Q: Which surface of the target, a bacterial FeoA family protein, does this nanobody cover?

The target is: MDKIRLNKLKPGAKGKIVNIALKGASGRRLMDLGFIPGSDFTVVRNAPLVDPVELEIRDNNVSIRHDEAKFIEVIVSE

The starting nanobody, numbered sequentially rather than by an antibody scheme, is: QVQLVESGGGLVQAEGSLRLSCLVSGDSSNILIWGWYRQAPGKQREFVARITDEGTADYADSVRGRFTISKDNSKKTLYLQMGSLQPEDTAVYYCRLVKTRVYWGQGTQVTVSS

A model of the two together, with the target as the first chain:
Amino acid sequence: MDKIRLNKLKPGAKGKIVNIALKGASGRRLMDLGFIPGSDFTVVRNAPLVDPVELEIRDNNVSIRHDEAKFIEVIVSE
Amino acid sequence: QVQLVESGGGLVQAEGSLRLSCLVSGDSSNILIWGWYRQAPGKQREFVARITDEGTADYADSVRGRFTISKDNSKKTLYLQMGSLQPEDTAVYYCRLVKTRVYWGQGTQVTVSS
């Protein structure tokens, strides 16, 4: 299983959330936004060095920082 | 878009060696994972080796110590050096890349005779 950190993916990438390695309130916030193992995502915007990373999770657009995205592990869809 | 072409397969005696190549053409930017998979007749495709854009390699237990994955970014080529080959290594070997989606090559046959 090829796990990839979410911050590395470019716009158009699709896949599933596998793990969230961020703890405490920040991790809970990510889970409340839909970053839960098994959730489908699409990367909408991701410019290196420029926040935010924008994603579609289920039918919701969410934005997070690169510092958060690097703790989200995903797999890219076939 | 990306196209993958494997080469270097063939017939080899047990304990022999082969080097597989996978040439990447088209948009080769932002490849995150480079990998080799194989499929023997009647079996499911299985993981062989992968290497990340940062150079970290990982191997299936059945090939660890015998196979070496490497890449040359300037040549847009992924390699698999296969040593100490055994008949159970006989399979079609597929190149696989991960970027915004997953890309597969058409495969190259490796046959190891006893």

A: It covers a loop near the target's N-terminus and adjoining parts of the strands and C-terminus. There the target offers nonpolar Ile4, Leu9, Ala13 and Val76, basic Arg5, Lys8 and Lys10, and acidic Asp2 and Glu78. All structures and binding effects here are computed, not measured. Each mutant is built on and compared with the template, the best design so far.

Q: What do I33N and T100M do? Binder Ile33 in CDR1 rests on target Asp2 and Ile4, and Thr100 in CDR3 on target Ala13.

A: They are predicted to weaken binding greatly, and no reliable pose emerges. Polar asparagine may suit target Ile4 poorly, or methionine may be too long.

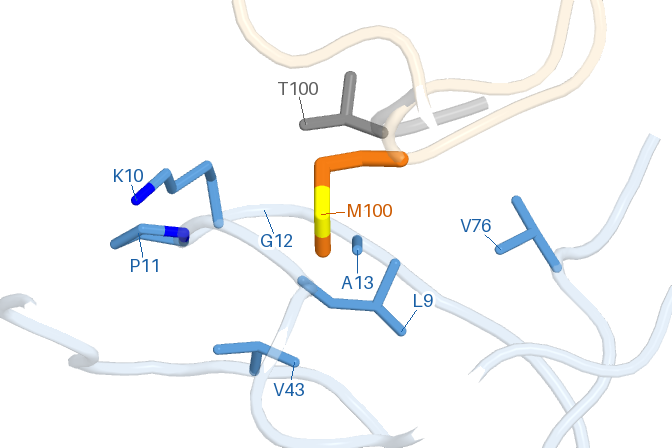
T100M is overlaid on the template's pose near target Lys10 and Ala13, with the old side chain gray, the new one orange and target residues blue. The close-ups each come from a single predicted structure, whose polar contacts are dashed; some don't hold up in repeat predictions, and the text doesn't count them.

Q: And L32I with D53Y? Leu32 in CDR1 contacts target Ile4 and Lys8, while Asp53 in CDR2 forms a salt bridge with that lysine.

A: Computed binding goes down sharply, with no dependable placement. Tyrosine cannot replace the negative charge, and isoleucine's branching near the backbone may fit badly.

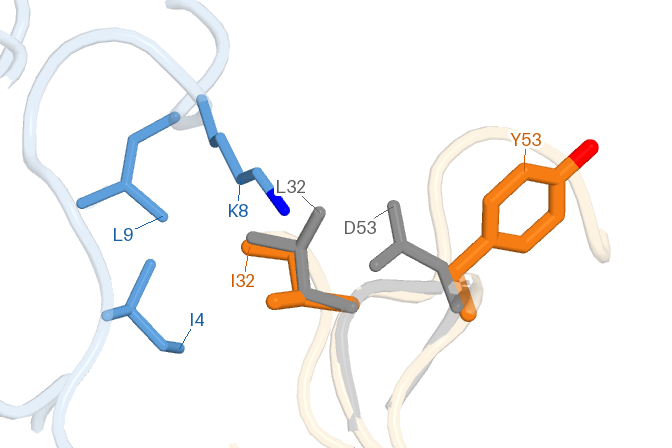
L32I and D53Y are overlaid on the template's pose beside target Ile4 and Lys8.

Q: What about L32N and R50F? Besides that leucine, this replaces CDR2's Arg50, which pairs with target Asp2.

A: The mutant is predicted to be very harmful. Its pose is uncertain, but giving up both nonpolar packing and a charge pair is a plausible cause.

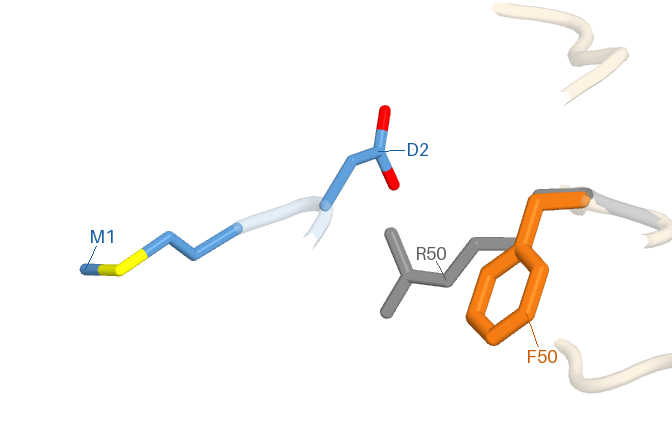
R50F is overlaid on the template's pose near target Met1 and Asp2.

Q: Suppose L32G comes with R101Y, where CDR3's Arg101 only grazes target Val76 and Ser77?

A: Predicted binding falls steeply, and the complex cannot be modelled with confidence. Glycine leaves no side chain to cover target Ile4, which may be the larger loss.

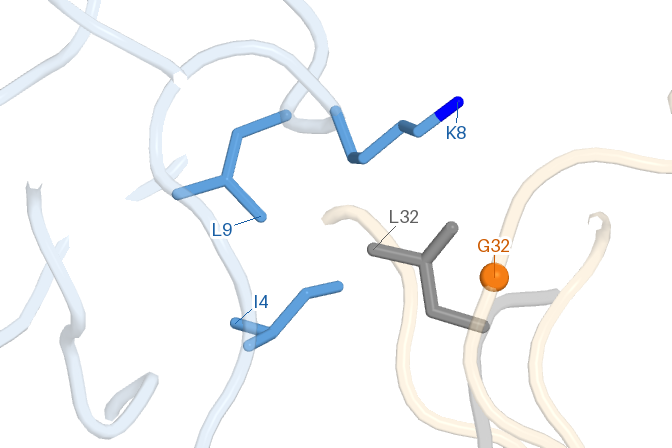
L32G is shown with target Ile4, Lys8 and Leu9.

Q: How about L32Q with K99G? Binder Leu32 lies on target Ile4 and Lys8, and CDR3's Lys99 brushes target Leu9 and Val76.

A: This is predicted to strengthen binding and becomes the template. Binder Gln32 lies against target Ile4 and Arg5, hydrogen bonding to the arginine's backbone. Target Lys10 gains a salt bridge from binder Asp27 and a backbone hydrogen bond from binder Thr100. Binder Glu54 switches from target Lys8 to Arg5, and binder Val98 leaves target Val76. Glutamine combines reach with a polar tip, and glycine may let CDR3 settle, though their contributions cannot be separated.

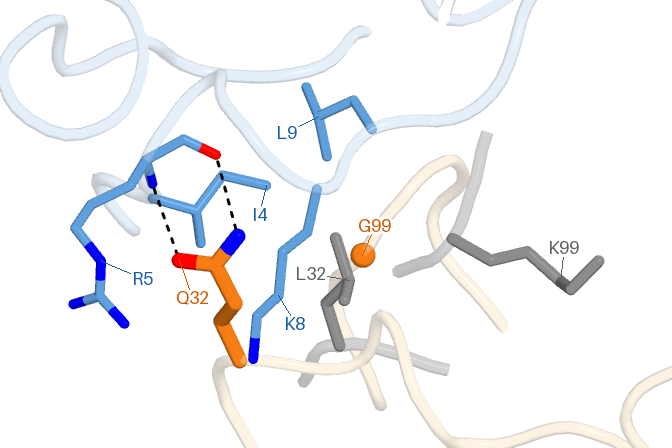
L32Q and K99G appear beside target Ile4, Arg5, Lys8 and Leu9.

Q: What follows from D27Y and V102Y? CDR1's Asp27 now pairs with target Lys10, and CDR3's Val102 touches target Glu78.

A: Computed binding goes down. Binder Tyr102 reaches target Val76 as well as Glu78, but binder Tyr27 has no lasting contact, and framework Trp104 loses its hydrogen bond to that glutamate. Extra packing apparently fails to repay the polar losses.

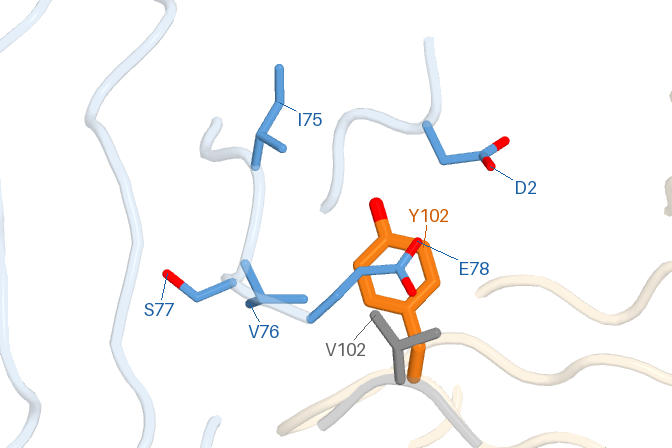
V102Y is shown near target Val76 and Glu78.

Q: And R50K with T52N, both in CDR2? Binder Arg50 bridges to target Asp2, while binder Thr52 has no stable partner.

A: The pair is predicted to be helpful and is carried forward. Binder Lys50 keeps the bridge, Asn52 makes no steady target contact, and binder Asn30 picks up target Lys8. These small changes do not clearly explain the gain.

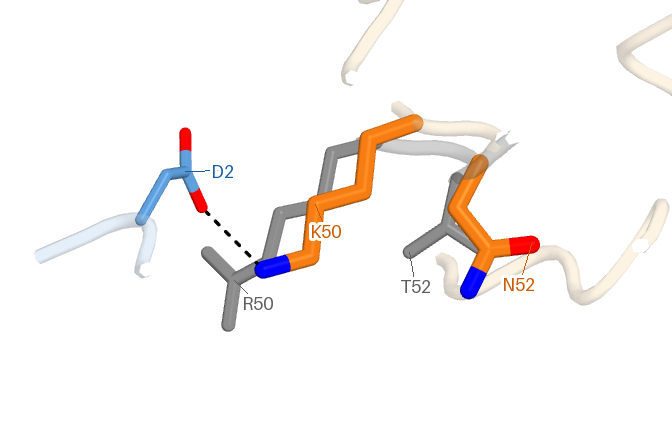
R50K and T52N are shown with target Asp2.

Q: What if K50S replaces that bridging lysine, and R101G removes the arginine skimming target Val76?

A: Modelled binding drops a long way. Binder Ser50 loses hold of target Asp2, while binder Gly101 still skims the valine. The missing salt bridge is the likelier cause, although glycine could also loosen CDR3.

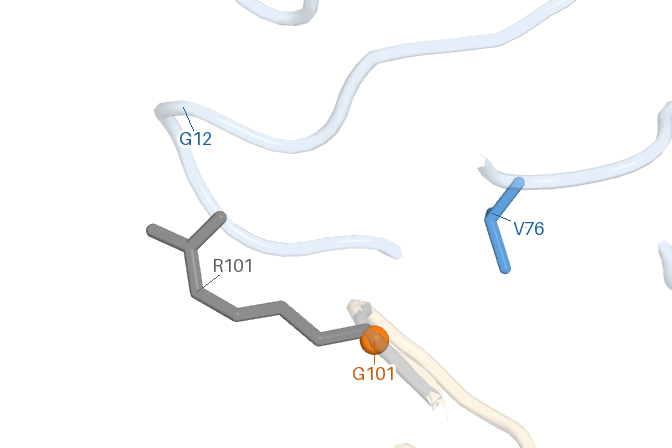
R101G is shown near target Gly12 and Val76.

Q: How do I33P and G99T fare? Binder Ile33 covers target Asp2 and Ile4, and binder Gly99 lightly touches target Ile4, Leu9 and Val76.

A: They are predicted to be very harmful, leaving no trustworthy pose. Proline may distort CDR1, and threonine may crowd the interface.

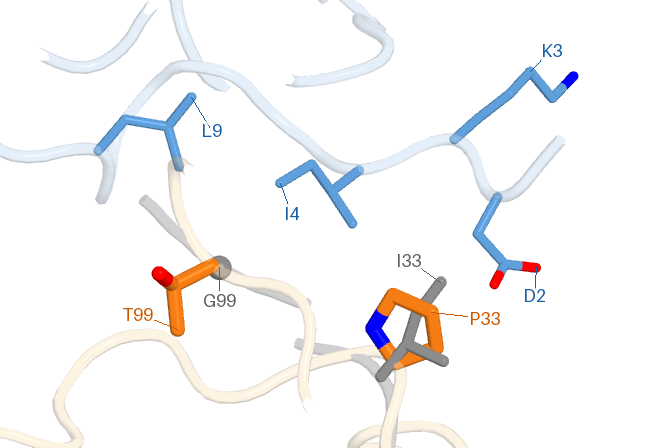
I33P and G99T are overlaid on the template's pose near target Asp2, Ile4 and Leu9.

Q: What of Q32I and G99V, replacing that glycine and the glutamine bonded to target Arg5's backbone?

A: Computed binding goes far down. Binder Ile32 meets target Ile4, Lys8 and Leu9 without the hydrogen bond, and binder Val99 just reaches that leucine. Target Lys10 loses its salt bridge and backbone bond, suggesting that new contacts elsewhere are a poor exchange.

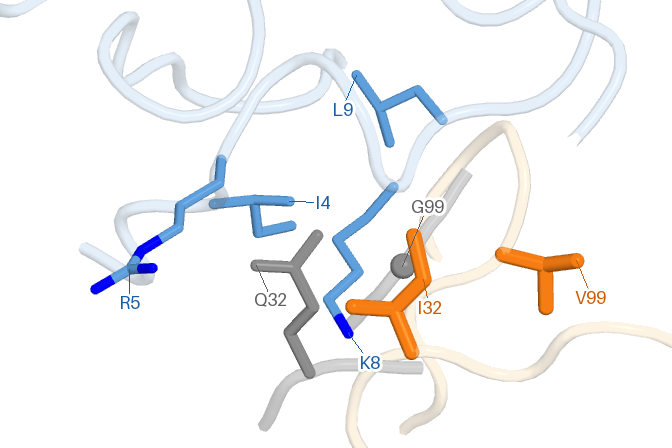
Q32I and G99V appear with target Ile4, Arg5, Lys8 and Leu9.

Q: And G99I with T100S? Next to the glycine, binder Thr100 sits against target Lys10 and Ala13 and bonds to the lysine's backbone.

A: This is predicted to weaken binding severely, with no convincing pose. Isoleucine may need too much room, while serine lacks threonine's methyl group for packing.

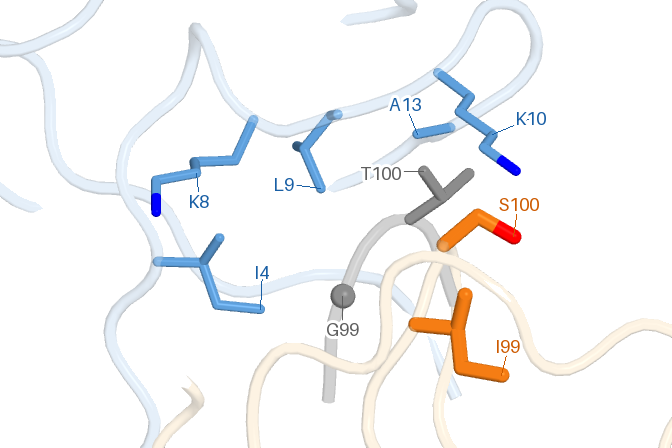
G99I and T100S are shown near target Leu9, Lys10 and Ala13.

Q: What happens when Q32L and G99K restore the starting residues beside target Ile4?

A: Predicted binding goes down. Binder Leu32 returns to target Ile4 and Lys8, and binder Asp53 and Glu54 pair with that lysine. The backbone bonds to target Arg5 and Lys10 disappear, as does the Lys10 salt bridge, so that network seems the more valuable one.

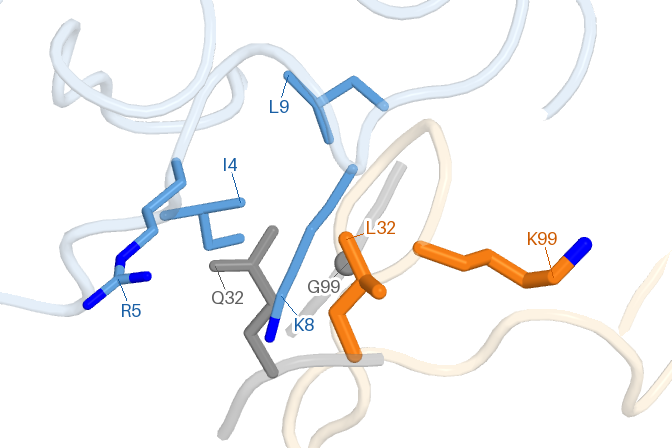
Q32L and G99K appear beside target Ile4, Arg5 and Lys8.

Q: How about Q32F and V102N, where the binder's glutamine meets target Ile4 and Arg5, and its valine meets target Glu78?

A: The prediction is much weaker binding and an unresolved pose. Phenylalanine is bulky and cannot make glutamine's hydrogen bond, and asparagine may pack less well than valine.

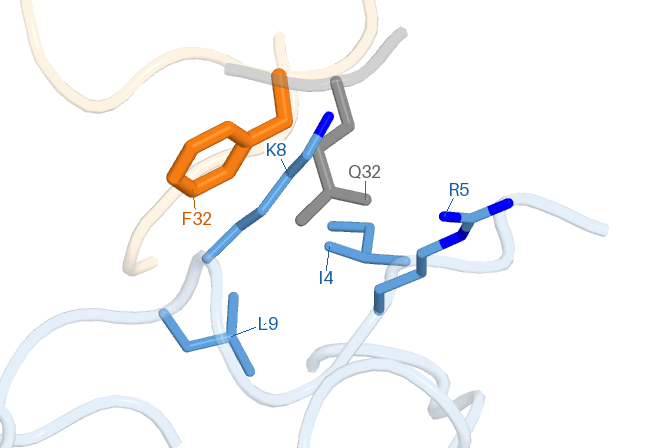
Q32F is shown with target Ile4, Arg5 and Lys8.

Q: What about N30F and V98I? CDR1's Asn30 leans on target Lys8, and CDR3's Val98 on target Ile4.

A: Together they are predicted to be very harmful. Binder Phe30 adds target Lys10, and binder Ile98 adds target Asp2, but framework Trp104 loses its bond to target Glu78. Added bulk may shift the fit, though the contacts hardly explain so large a drop.

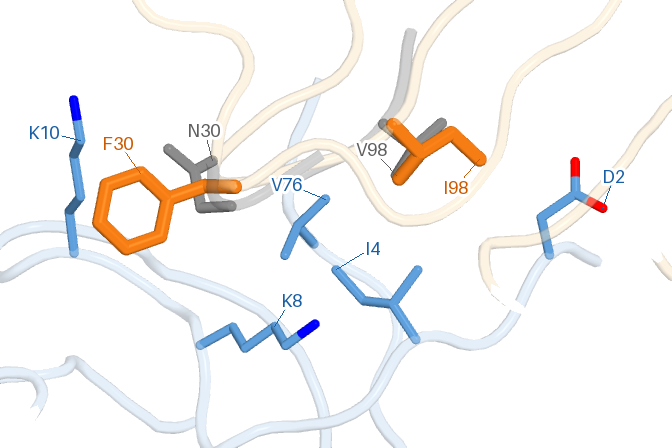
N30F and V98I appear with target Asp2, Ile4, Lys8 and Lys10.

Q: And R96H with V102H? CDR3's Arg96 bridges target Asp2 and Glu78, and binder Val102 touches that glutamate.

A: This mutant is predicted to be harmless but no better, so the template stays. Binder His96 only grazes target Asp2, while binder His102 contacts target Val76 and Glu78 and bonds to the valine's backbone. That may offset the lost salt bridges.

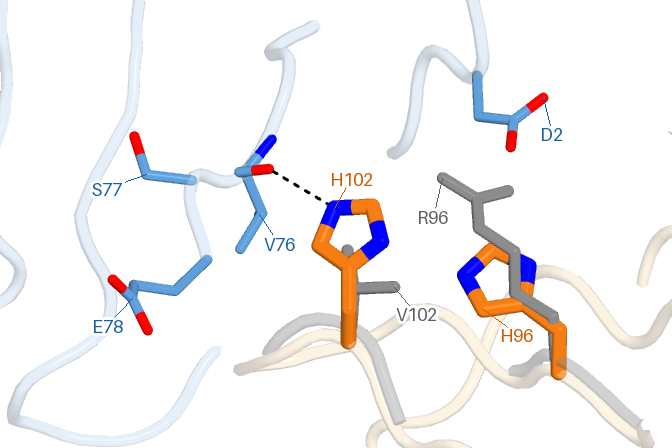
R96H and V102H are shown with target Asp2, Val76 and Glu78.

Q: What do D27W and T100L do? Both original residues hold target Lys10, by its charge and its backbone respectively.

A: Computed binding goes down steeply. Binder Trp27 finds no steady partner, and binder Leu100 keeps the packing but loses the hydrogen bond. Binder Gln32 also shifts its backbone bond from target Arg5 to Lys8. Losing both polar links to target Lys10 probably unsettles the loops.

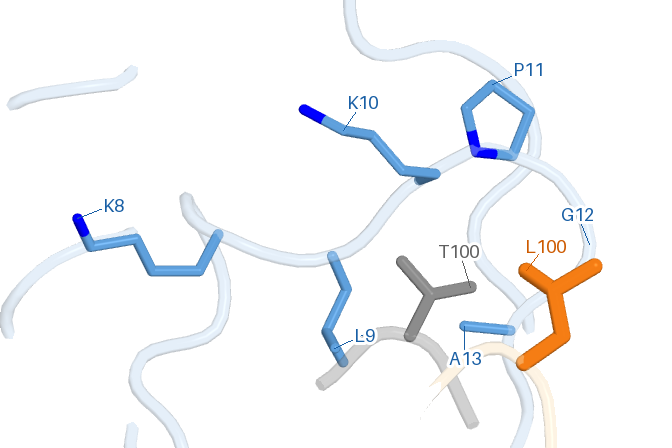
T100L is shown near target Lys10 and Ala13.

Q: Suppose D27N neutralizes the partner of target Lys10, and G99K replaces the glycine near target Leu9?

A: That is predicted to weaken binding greatly. Binder Asn27 has no stable contact, Lys99 scarcely reaches the target, and Gln32 again moves to target Lys8. Lost charge and added bulk may both contribute.

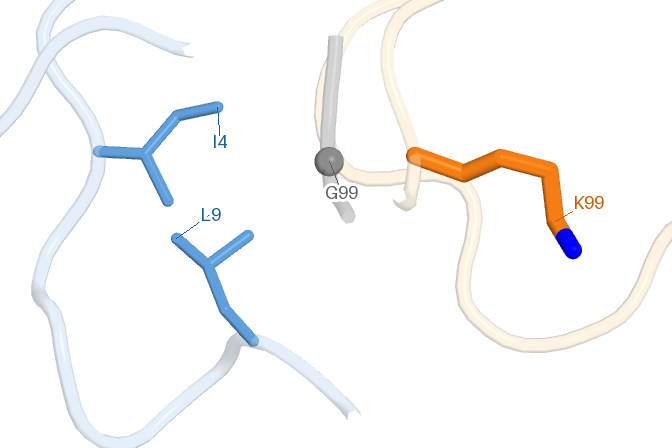
G99K is shown beside target Ile4 and Leu9.

Q: How do R96I and G99A fare, changing the same glycine and the arginine bridging target Asp2 and Glu78?

A: Modelled binding falls heavily, and no pose is reliable. Isoleucine cannot pair with either acid, perhaps with nothing to compensate here, and even alanine might crowd the loop.

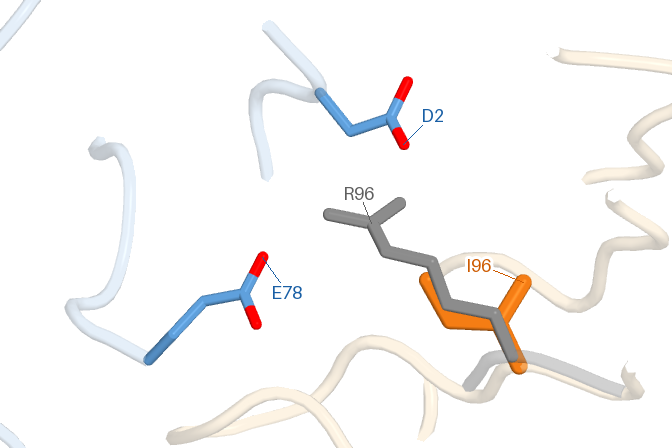
R96I is overlaid on the template's pose near target Asp2 and Glu78.

Q: And N30D with R101Y? Binder Asn30 rests on target Lys8, and binder Arg101 brushes target Val76.

A: Computed binding goes up, and both substitutions are kept. Binder Asp30 lies against target Lys10, while binder Tyr101 lightly touches target Pro11 and Gly12. A negative charge plausibly suits this basic patch, although no new salt bridge appears and the tyrosine could contribute.

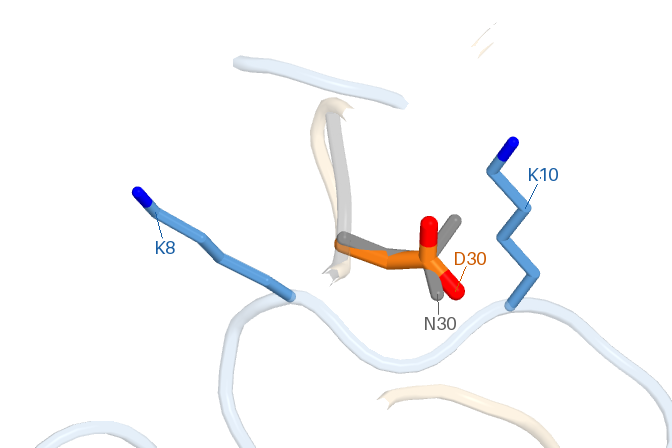
N30D is shown with target Lys8 and Lys10.

Q: Which design is best overall?

A: The one carrying N30D, L32Q, R50K, T52N, K99G and R101Y. It is predicted to bind far better than the start, with a confidently modelled interface.

Its sequence is: QVQLVESGGGLVQAEGSLRLSCLVSGDSSDIQIWGWYRQAPGKQREFVAKINDEGTADYADSVRGRFTISKDNSKKTLYLQMGSLQPEDTAVYYCRLVGTYVYWGQGTQVTVSS

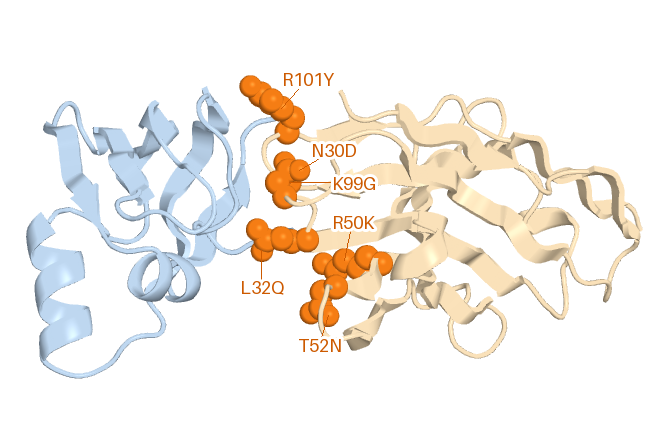
The whole final complex shows the target in pale blue, the binder in pale orange and side chains changed from the start as orange spheres.

Q: So what does this target want from a binder?

A: The predictions favor matched charges around a compact nonpolar center. Binder Ile33 and Val98 cover target Ile4. Acidic binder residues at 27 and 30 face target Lys10, and another at 54 faces target Arg5. Basic binder residues at 50 and 96 meet target Asp2, the latter also reaching Glu78, although histidines at 96 and 102 together do about as well.

They also favor hydrogen bonds to the target's backbone, from binder Gln32 and Thr100, with glycine at 99. Because substitutions come in pairs, individual roles remain inferences, but the predictions argue against removing the charge at binder positions 27 or 50, enlarging 99, or trading those hydrogen bonds for nonpolar bulk.